Q: The target is an HTH tetR-type domain-containing protein from Actinomycetes: MTANRRLASDDRRASLLEVAAQLFAERPYDDVSMEDVAARGGVSRALLYRHFPSKPKLFAAMYQQAADRLLHETAFDAGVPLAHQIKIGLDAHFDYFEANRYTVLAANRTLAGDPTIQAVINGELEALRSRMVSAAGLDDPTHQIVSTILMSWLVFVRVMSVDWLANNAVSRVQLRDICVGALLGALENTVDVTQPHTDTD

The starting minibinder is: MASIKELEEILKELKEIYEYYKDQLDSAHLDFILKVLANQSKGGGGGISREEKKAFFKFYREAREFLKELRKIIEEIEKEIKEEEKR

Structure prediction before any mutation:
């Protein structure tokens, strides 16, 4: 296969991923067929299966692309305080979840047992953790402790966000306050911000 | 005597004010914690003076008290709406 044919194949693959993103956002995972994707994408089923051998593989590739786009769009700006950057990222996370309810519930519930989907999710969480820890500029042992807290917090945010979409038990404002409060509470316990202990007391 | 509609409009405005200031306070708190952690991890206090810490704690206490009072007012209006709905 020539380099030009491979580039054309990559463009077609990208186009099919955009079609998949639209369809999986429009309706529940089980209501999207490979035939629907091929028809919307203007390609044969055979061509679609050549790029994506199964619906879960197509979904995983589409979800990876969405995760990468969000990470890029929320890239940190060195001129902005880290606290503000975390809040921008959290708001963008809620925006995506709200706009893509079917996709998010598919990834986190319908496909919860799919190791490819879970690898995409875990990769996104690791990228976010690494970005935040790097921006915090911490030395060990504080670096190690905060790194664990941030990963745990990102998992907490994801679980709370999926429940929010499924059950709507809290408002988005309440959800945001809960997530920010959890981070504040965890970090406070790593350092006494009121006063360190002194020998006189 | 305020109508339910008037009370709901006031409640909406007060909740927006509460949410705005709570958001600002949480941001300032998180920023302060992250700065303290960064300085402590590097073995120095050179980035945050005693005056800066004192000023932050004063600001934080005053802001928390403001939000506490505003929440009390919000809760009072919510109770009044419930009582008016029973009429």

A: Every structure and binding outcome here is a computed prediction, not a measurement.

Q: The first candidate gives the binder phenylalanine in place of Leu34, lysine in place of Ala38 and glutamate in place of Arg50. Where does it stand against the start?

A: Ahead in predicted binding, so it becomes the running best. On the binder's first helix, Leu34 touches target Leu82 and Ala83, whereas Phe34 reaches Leu82, Ile86, Ala136 and Leu187. The larger ring plausibly fills this nonpolar patch better. Lys38 only grazes the target, and Glu50, on the second helix, newly meets target Thr198. Credit can't be divided among the three.

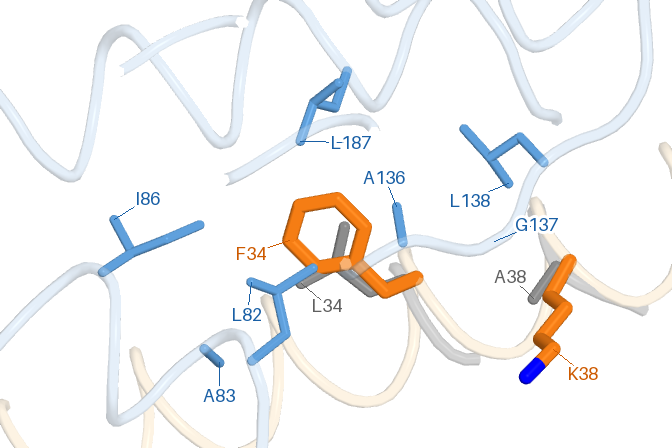
Phenylalanine replaces Leu34 and lysine replaces Ala38 near target Leu82, Ile86, Ala136 and Leu187, with old side chains gray, new ones orange and target residues blue. Each close-up shows one of several predicted models, with close polar atoms joined by dashes; the text goes by what most predictions agree on, which may be fewer bonds.

Q: Do glutamate in place of Lys22, asparagine in place of Leu30 and leucine in place of Phe57 weaken binding?

A: Yes, the prediction is far worse, with no reliable bound arrangement. Binder Leu30 rests against target Ala83, Leu183 and Leu184, nonpolar neighbors that probably suit asparagine poorly. Glu22 also puts a negative charge where lysine touches target Asp177. Phe57 has no steady contact to lose.

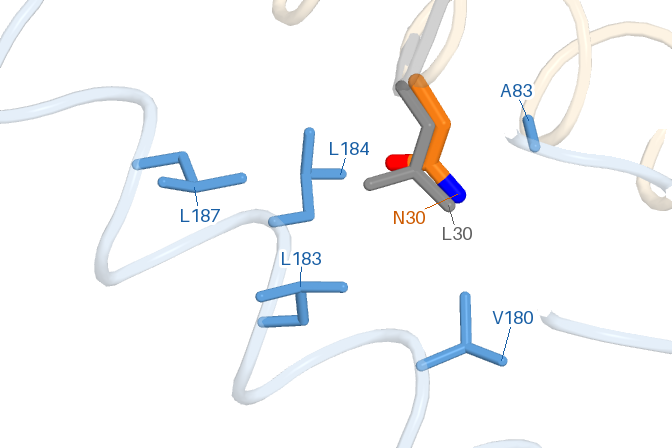
Asparagine replaces Leu30 near target Ala83, Leu183 and Leu184.

Q: Would tyrosine in place of His29 and isoleucine in place of Leu37 help or hurt?

A: Neither, really: predicted binding is about level, so neither is kept. Like histidine, binder Tyr29 touches target Leu184 and hydrogen-bonds to Glu188. Ile37 keeps target Val191 but trades Thr142 and Thr190 for Leu138, Val146 and Leu187. Binder Ser41 switches its hydrogen bond from target Asp139 to His143. These exchanges may roughly cancel.

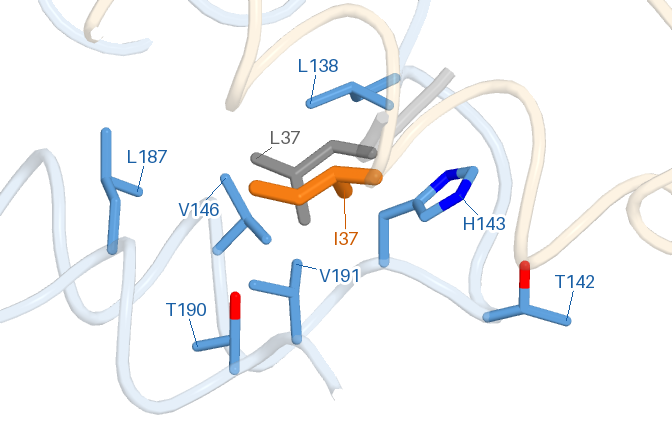
Isoleucine replaces Leu37 among target Leu138, Thr142, Val146, Leu187 and Val191.

Q: Should I worry about glutamine in place of Ser27, isoleucine in place of Gln40 and methionine in place of Glu50?

A: Yes, binding is predicted to worsen. Binder position 27 gives up a hydrogen bond to target Lys87 for contact with Ala83. Ile40 and Met50 lose their predecessors' contacts with target Val191 and Thr198. The binder also shifts, and its Asp23 loses a salt bridge to target Arg176, so the cost may be spread widely.

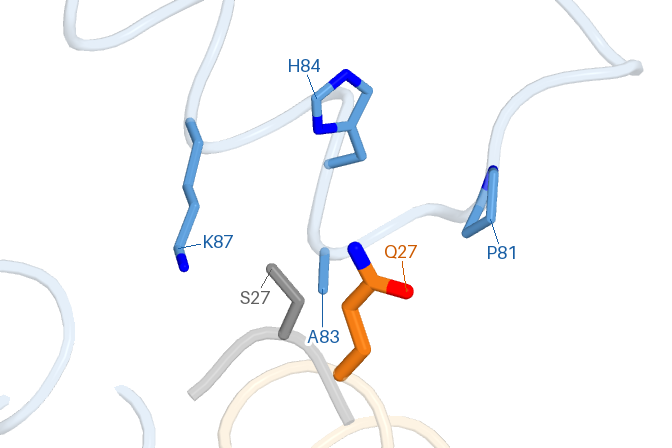
Glutamine replaces Ser27 near target Ala83 and Lys87.

Q: Where do proline in place of Glu19, phenylalanine in place of Lys38 and glutamine in place of Glu50 leave the design?

A: About level with the running best in the predictions, so they are dropped. Binder Pro19 loses contact with target Val173 but removes a negative charge near Asp177, possibly an even trade. Phe38 rests on target Gly137, while Gln50 leaves Thr198 and just brushes Gln195. The binder shifts, and its Gln40 gains a hydrogen bond to target Thr194.

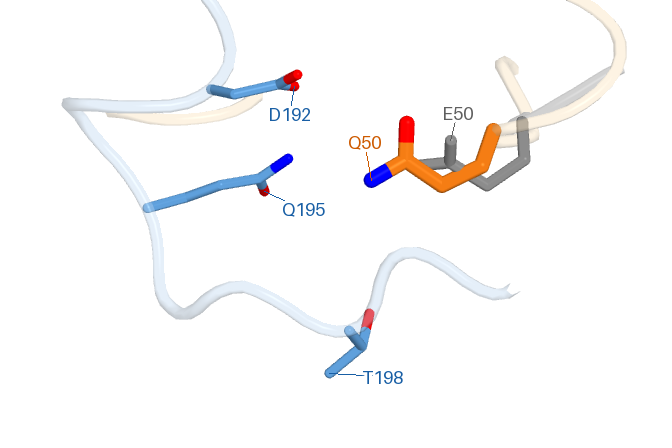
Glutamine replaces Glu50 near target Gln195 and Thr198, with the old binder laid onto the new pose.

Q: Do serine in place of Asp23, glutamine in place of Leu30 and leucine in place of Glu50 weaken binding?

A: Yes, predicted binding falls sharply, and no convincing complex emerges. Serine cannot make binder Asp23's salt bridges to target Lys87 and Arg176. Glutamine again brings a polar amide to Leu30's oily surroundings. Either could be responsible, and Glu50's contact with target Thr198 may count too.

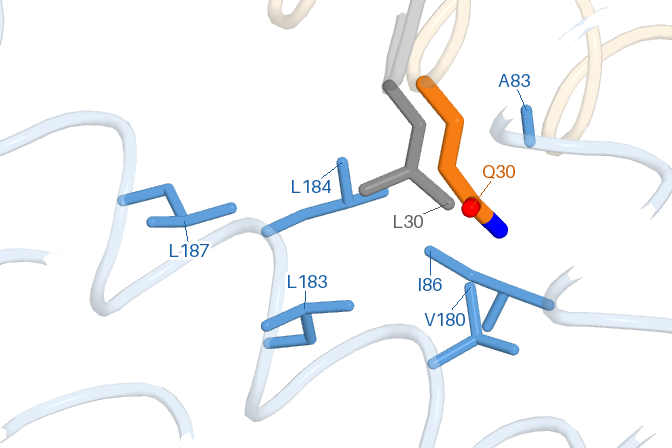
Glutamine replaces Leu30 near target Ala83, Leu183 and Leu184.

Q: Would glutamine in place of Glu19, tyrosine in place of His29 and lysine in place of Glu65 help or hurt?

A: They are predicted to help, and all three enter the running best. Binder Gln19 still touches target Val173, and now hydrogen-bonds to Asp177, where glutamate put like charges together. That seems the likeliest gain, though it isn't isolated. Tyr29 keeps histidine's target partners, Leu184 and Glu188, and Lys65 makes no steady contact. The gain comes despite binder Asp23 losing its salt bridge to target Lys87.

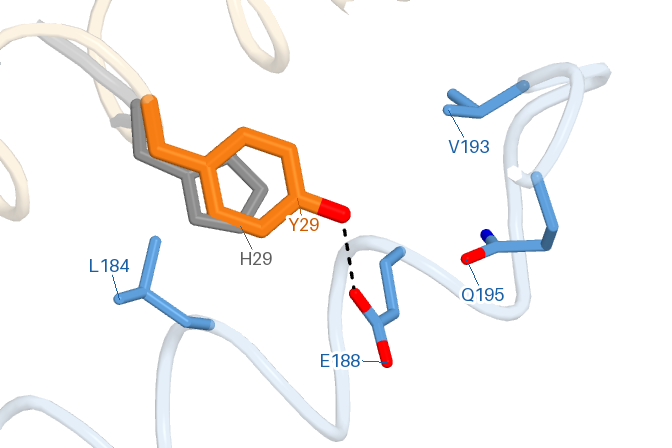
Tyrosine replaces His29 beside target Leu184 and Glu188.

Q: Are tyrosine in place of Leu30 and valine in place of Leu37 cause for concern?

A: Yes, binding is predicted to be far worse, and the model finds no dependable placement. Tyrosine is probably too bulky for binder Leu30's spot against target Ala83, Leu183 and Leu184. The shorter valine may also fall short of Leu37's target partners, Val146, Thr190 and Val191.

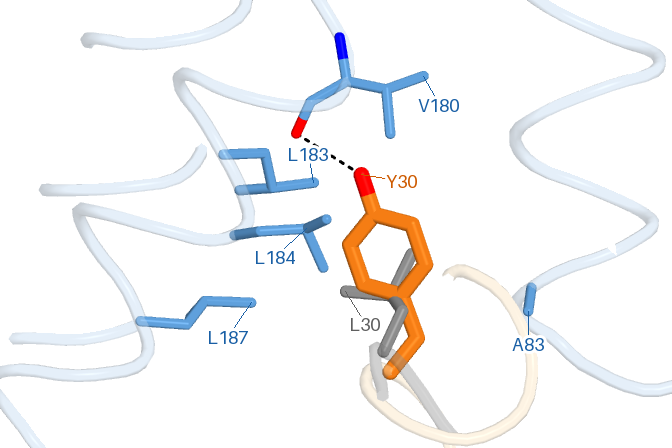
Tyrosine replaces Leu30 near target Ala83, Leu183 and Leu184.

Q: How does a candidate with asparagine in place of Phe32, glutamine in place of Lys38 and threonine in place of Ser41 compare with the running best?

A: It falls behind in predicted binding. Binder Asn32 loses the ring's contact with target Val193. Ser41 nestles against target Leu138, Asp139 and Thr142 and hydrogen-bonds to Asp139's backbone, whereas Thr41 bonds to Asp140 and His143. Gln38 gains a hydrogen bond to the backbone of target Ala136, but the new bonds apparently don't repay the lost packing.

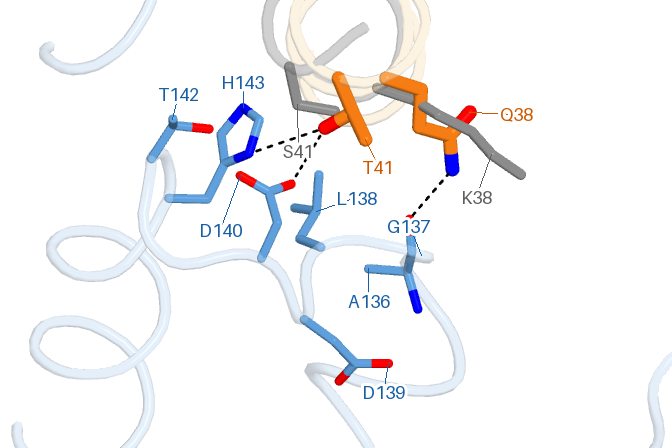
Threonine replaces Ser41 and glutamine replaces Lys38 near target Ala136, Asp139, Asp140 and His143.

Q: Do leucine in place of Ile33 and arginine in place of Glu75 weaken binding?

A: No, they are predicted to strengthen it, and both join the running best. Binder Leu33 keeps isoleucine's contacts with target Leu187 and Glu188 and adds Leu184. Binder Leu30 now also reaches target Ile86, and Leu37 reaches Thr142. Leucine branches farther from the backbone, which may seat the helix better. Arg75 makes no steady contact, though an effect of its charge can't be excluded.

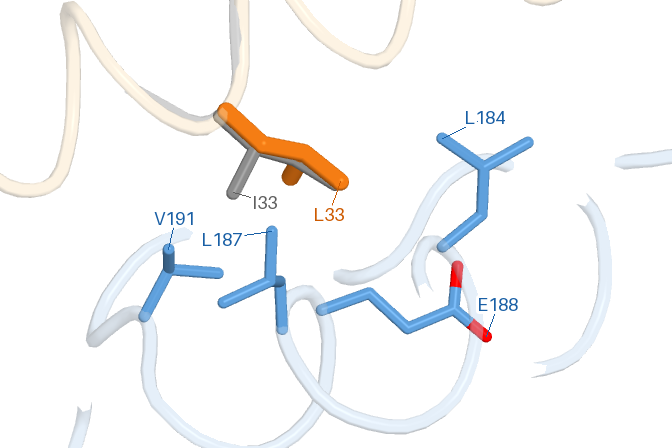
Leucine replaces Ile33 beside target Leu184, Leu187 and Glu188.

Q: Would lysine in place of Glu8, methionine in place of Leu30 and arginine in place of Lys68 help or hurt?

A: Hurt, according to the prediction. Binder Met30 keeps leucine's target partners, Ala83, Ile86, Leu183 and Leu184, so those contacts don't explain the decline, though its flexible chain may fit less snugly. Arg68 loses lysine's contact with target Asp201, and position 8 has no steady contact either way.

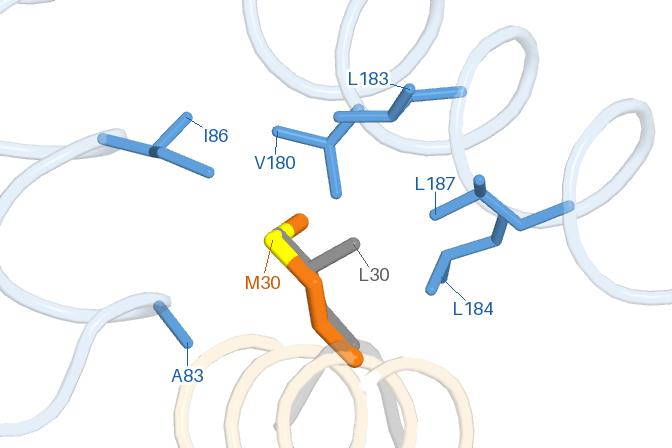
Methionine replaces Leu30 among target Ala83, Ile86, Leu183 and Leu184.

Q: Should alanine in place of Ser41, arginine in place of Lys42 and threonine in place of Ser49 worry me?

A: Yes, predicted binding declines. Without the hydroxyl, binder Ala41 loses the hydrogen bond to target Asp139 and touches His143 instead. Lys42 forms a salt bridge with target Asp139 and a hydrogen bond to Gly137's backbone, while Arg42 merely skims Gly137. The hold on this target loop probably loosens. Position 49, in the binder's own loop, has no steady contact before or after.

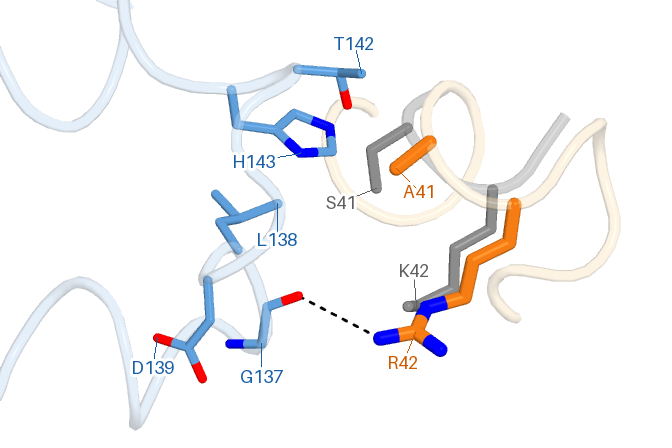
Alanine replaces Ser41 and arginine replaces Lys42 near target Gly137, Asp139 and His143.

Q: With glutamate in place of Lys22 and isoleucine in place of Asp31, where does the binder stand?

A: Behind the running best, by prediction. Binder Lys22's salt bridge with target Asp177 becomes a meeting of negative charges, and Gln19 loses its hydrogen bond to that aspartate too. This looks like the main cost, although position 31 also changes, from grazing target Pro81 and Ala83 to resting on His84.

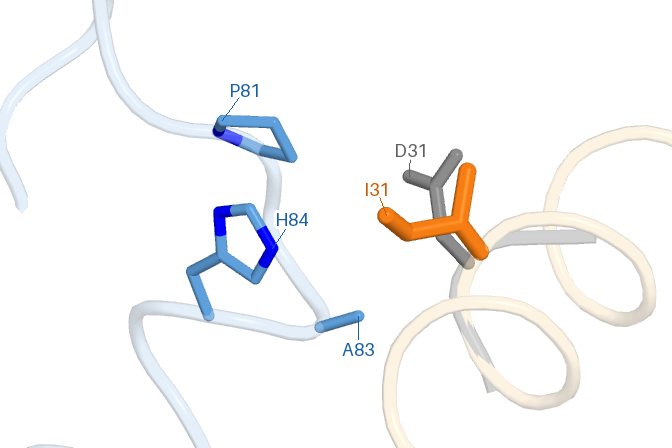
Isoleucine replaces Asp31 near target Pro81, Ala83 and His84.

Q: Do lysine in place of Leu30 and leucine in place of Lys68 weaken binding?

A: Yes, the predicted loss is large, leaving no trustworthy pose. Binder Lys30 would carry a charge in among target Ala83, Ile86, Leu183 and Leu184, none of which can balance it. That probably matters more than removing the lysine that touches target Asp201.

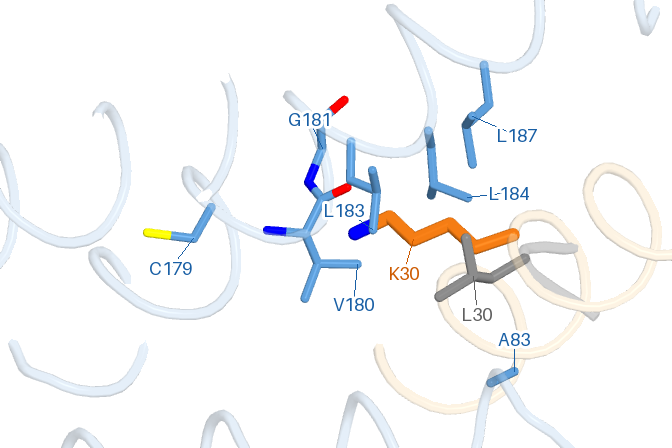
Lysine replaces Leu30 near target Ala83, Leu183 and Leu184, with the variant laid onto the earlier design's pose.

Q: Would proline in place of Lys38 and arginine in place of Ser41 help or hurt?

A: They are expected to hurt. Binder Pro38 gains contact with target Leu138, but proline tends to distort a helix. Arg41 gives up serine's hydrogen bond and packing around target Asp139 and lies against His143. Binder Leu30 also loses target Ile86, and Leu37 loses Thr142 and Thr190, suggesting that the helix sits less well.

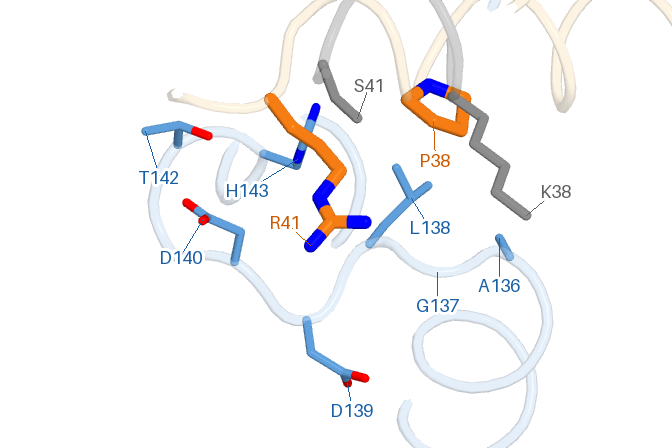
Arginine replaces Ser41 and proline replaces Lys38 near target Leu138, Asp139 and His143.

Q: Which design comes out best overall?

A: The one carrying Gln19, Tyr29, Leu33, Phe34, Lys38, Glu50, Lys65 and Arg75. It is predicted to bind far better than the start, with a confidently modeled interface: MASIKELEEILKELKEIYQYYKDQLDSAYLDFLFKVLKNQSKGGGGGISEEEKKAFFKFYREARKFLKELRKIIREIEKEIKEEEKR

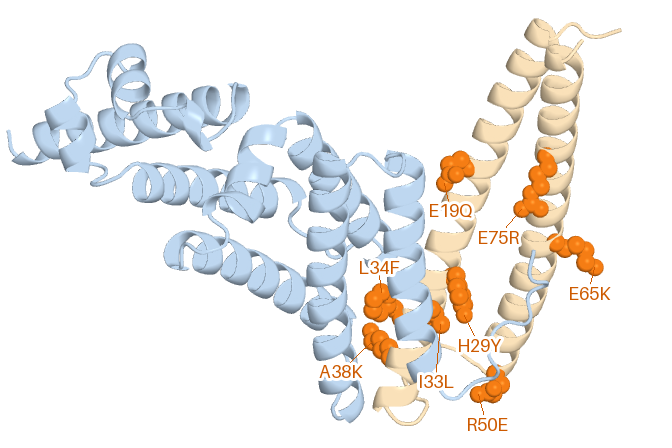
The final complex shows the target in pale blue, the binder in pale orange and side chains that differ from the start as orange spheres.

Q: What does this target want from a binder?

A: The predictions favor a helix with a nonpolar face. Binder Leu30, Leu33 and Phe34 cover target Leu82, Ala83, Ile86, Leu183, Leu184 and Leu187, and Leu37 extends the packing to Val146 and Val191, with isoleucine apparently tolerated there. Position 30 looks the most demanding: candidates with polar, charged or aromatic residues there fare far worse, and the one with methionine also slips.

Polar contacts flank that face. At one end, the predictions favor binder Gln19 and Lys22 beside target Asp177, and Asp23 against Arg176. At the other, they favor small, hydrogen-bonding Ser41 and positive Lys42 at target Asp139. Every candidate replacing Ser41 declines, although some others lose its Asp139 bond and stay level.

Since mutations come in groups, each preference is an inference. The predictions argue most clearly against disturbing Leu30, and also against adding negative charge beside target Asp177 or giving up the binder's Ser41.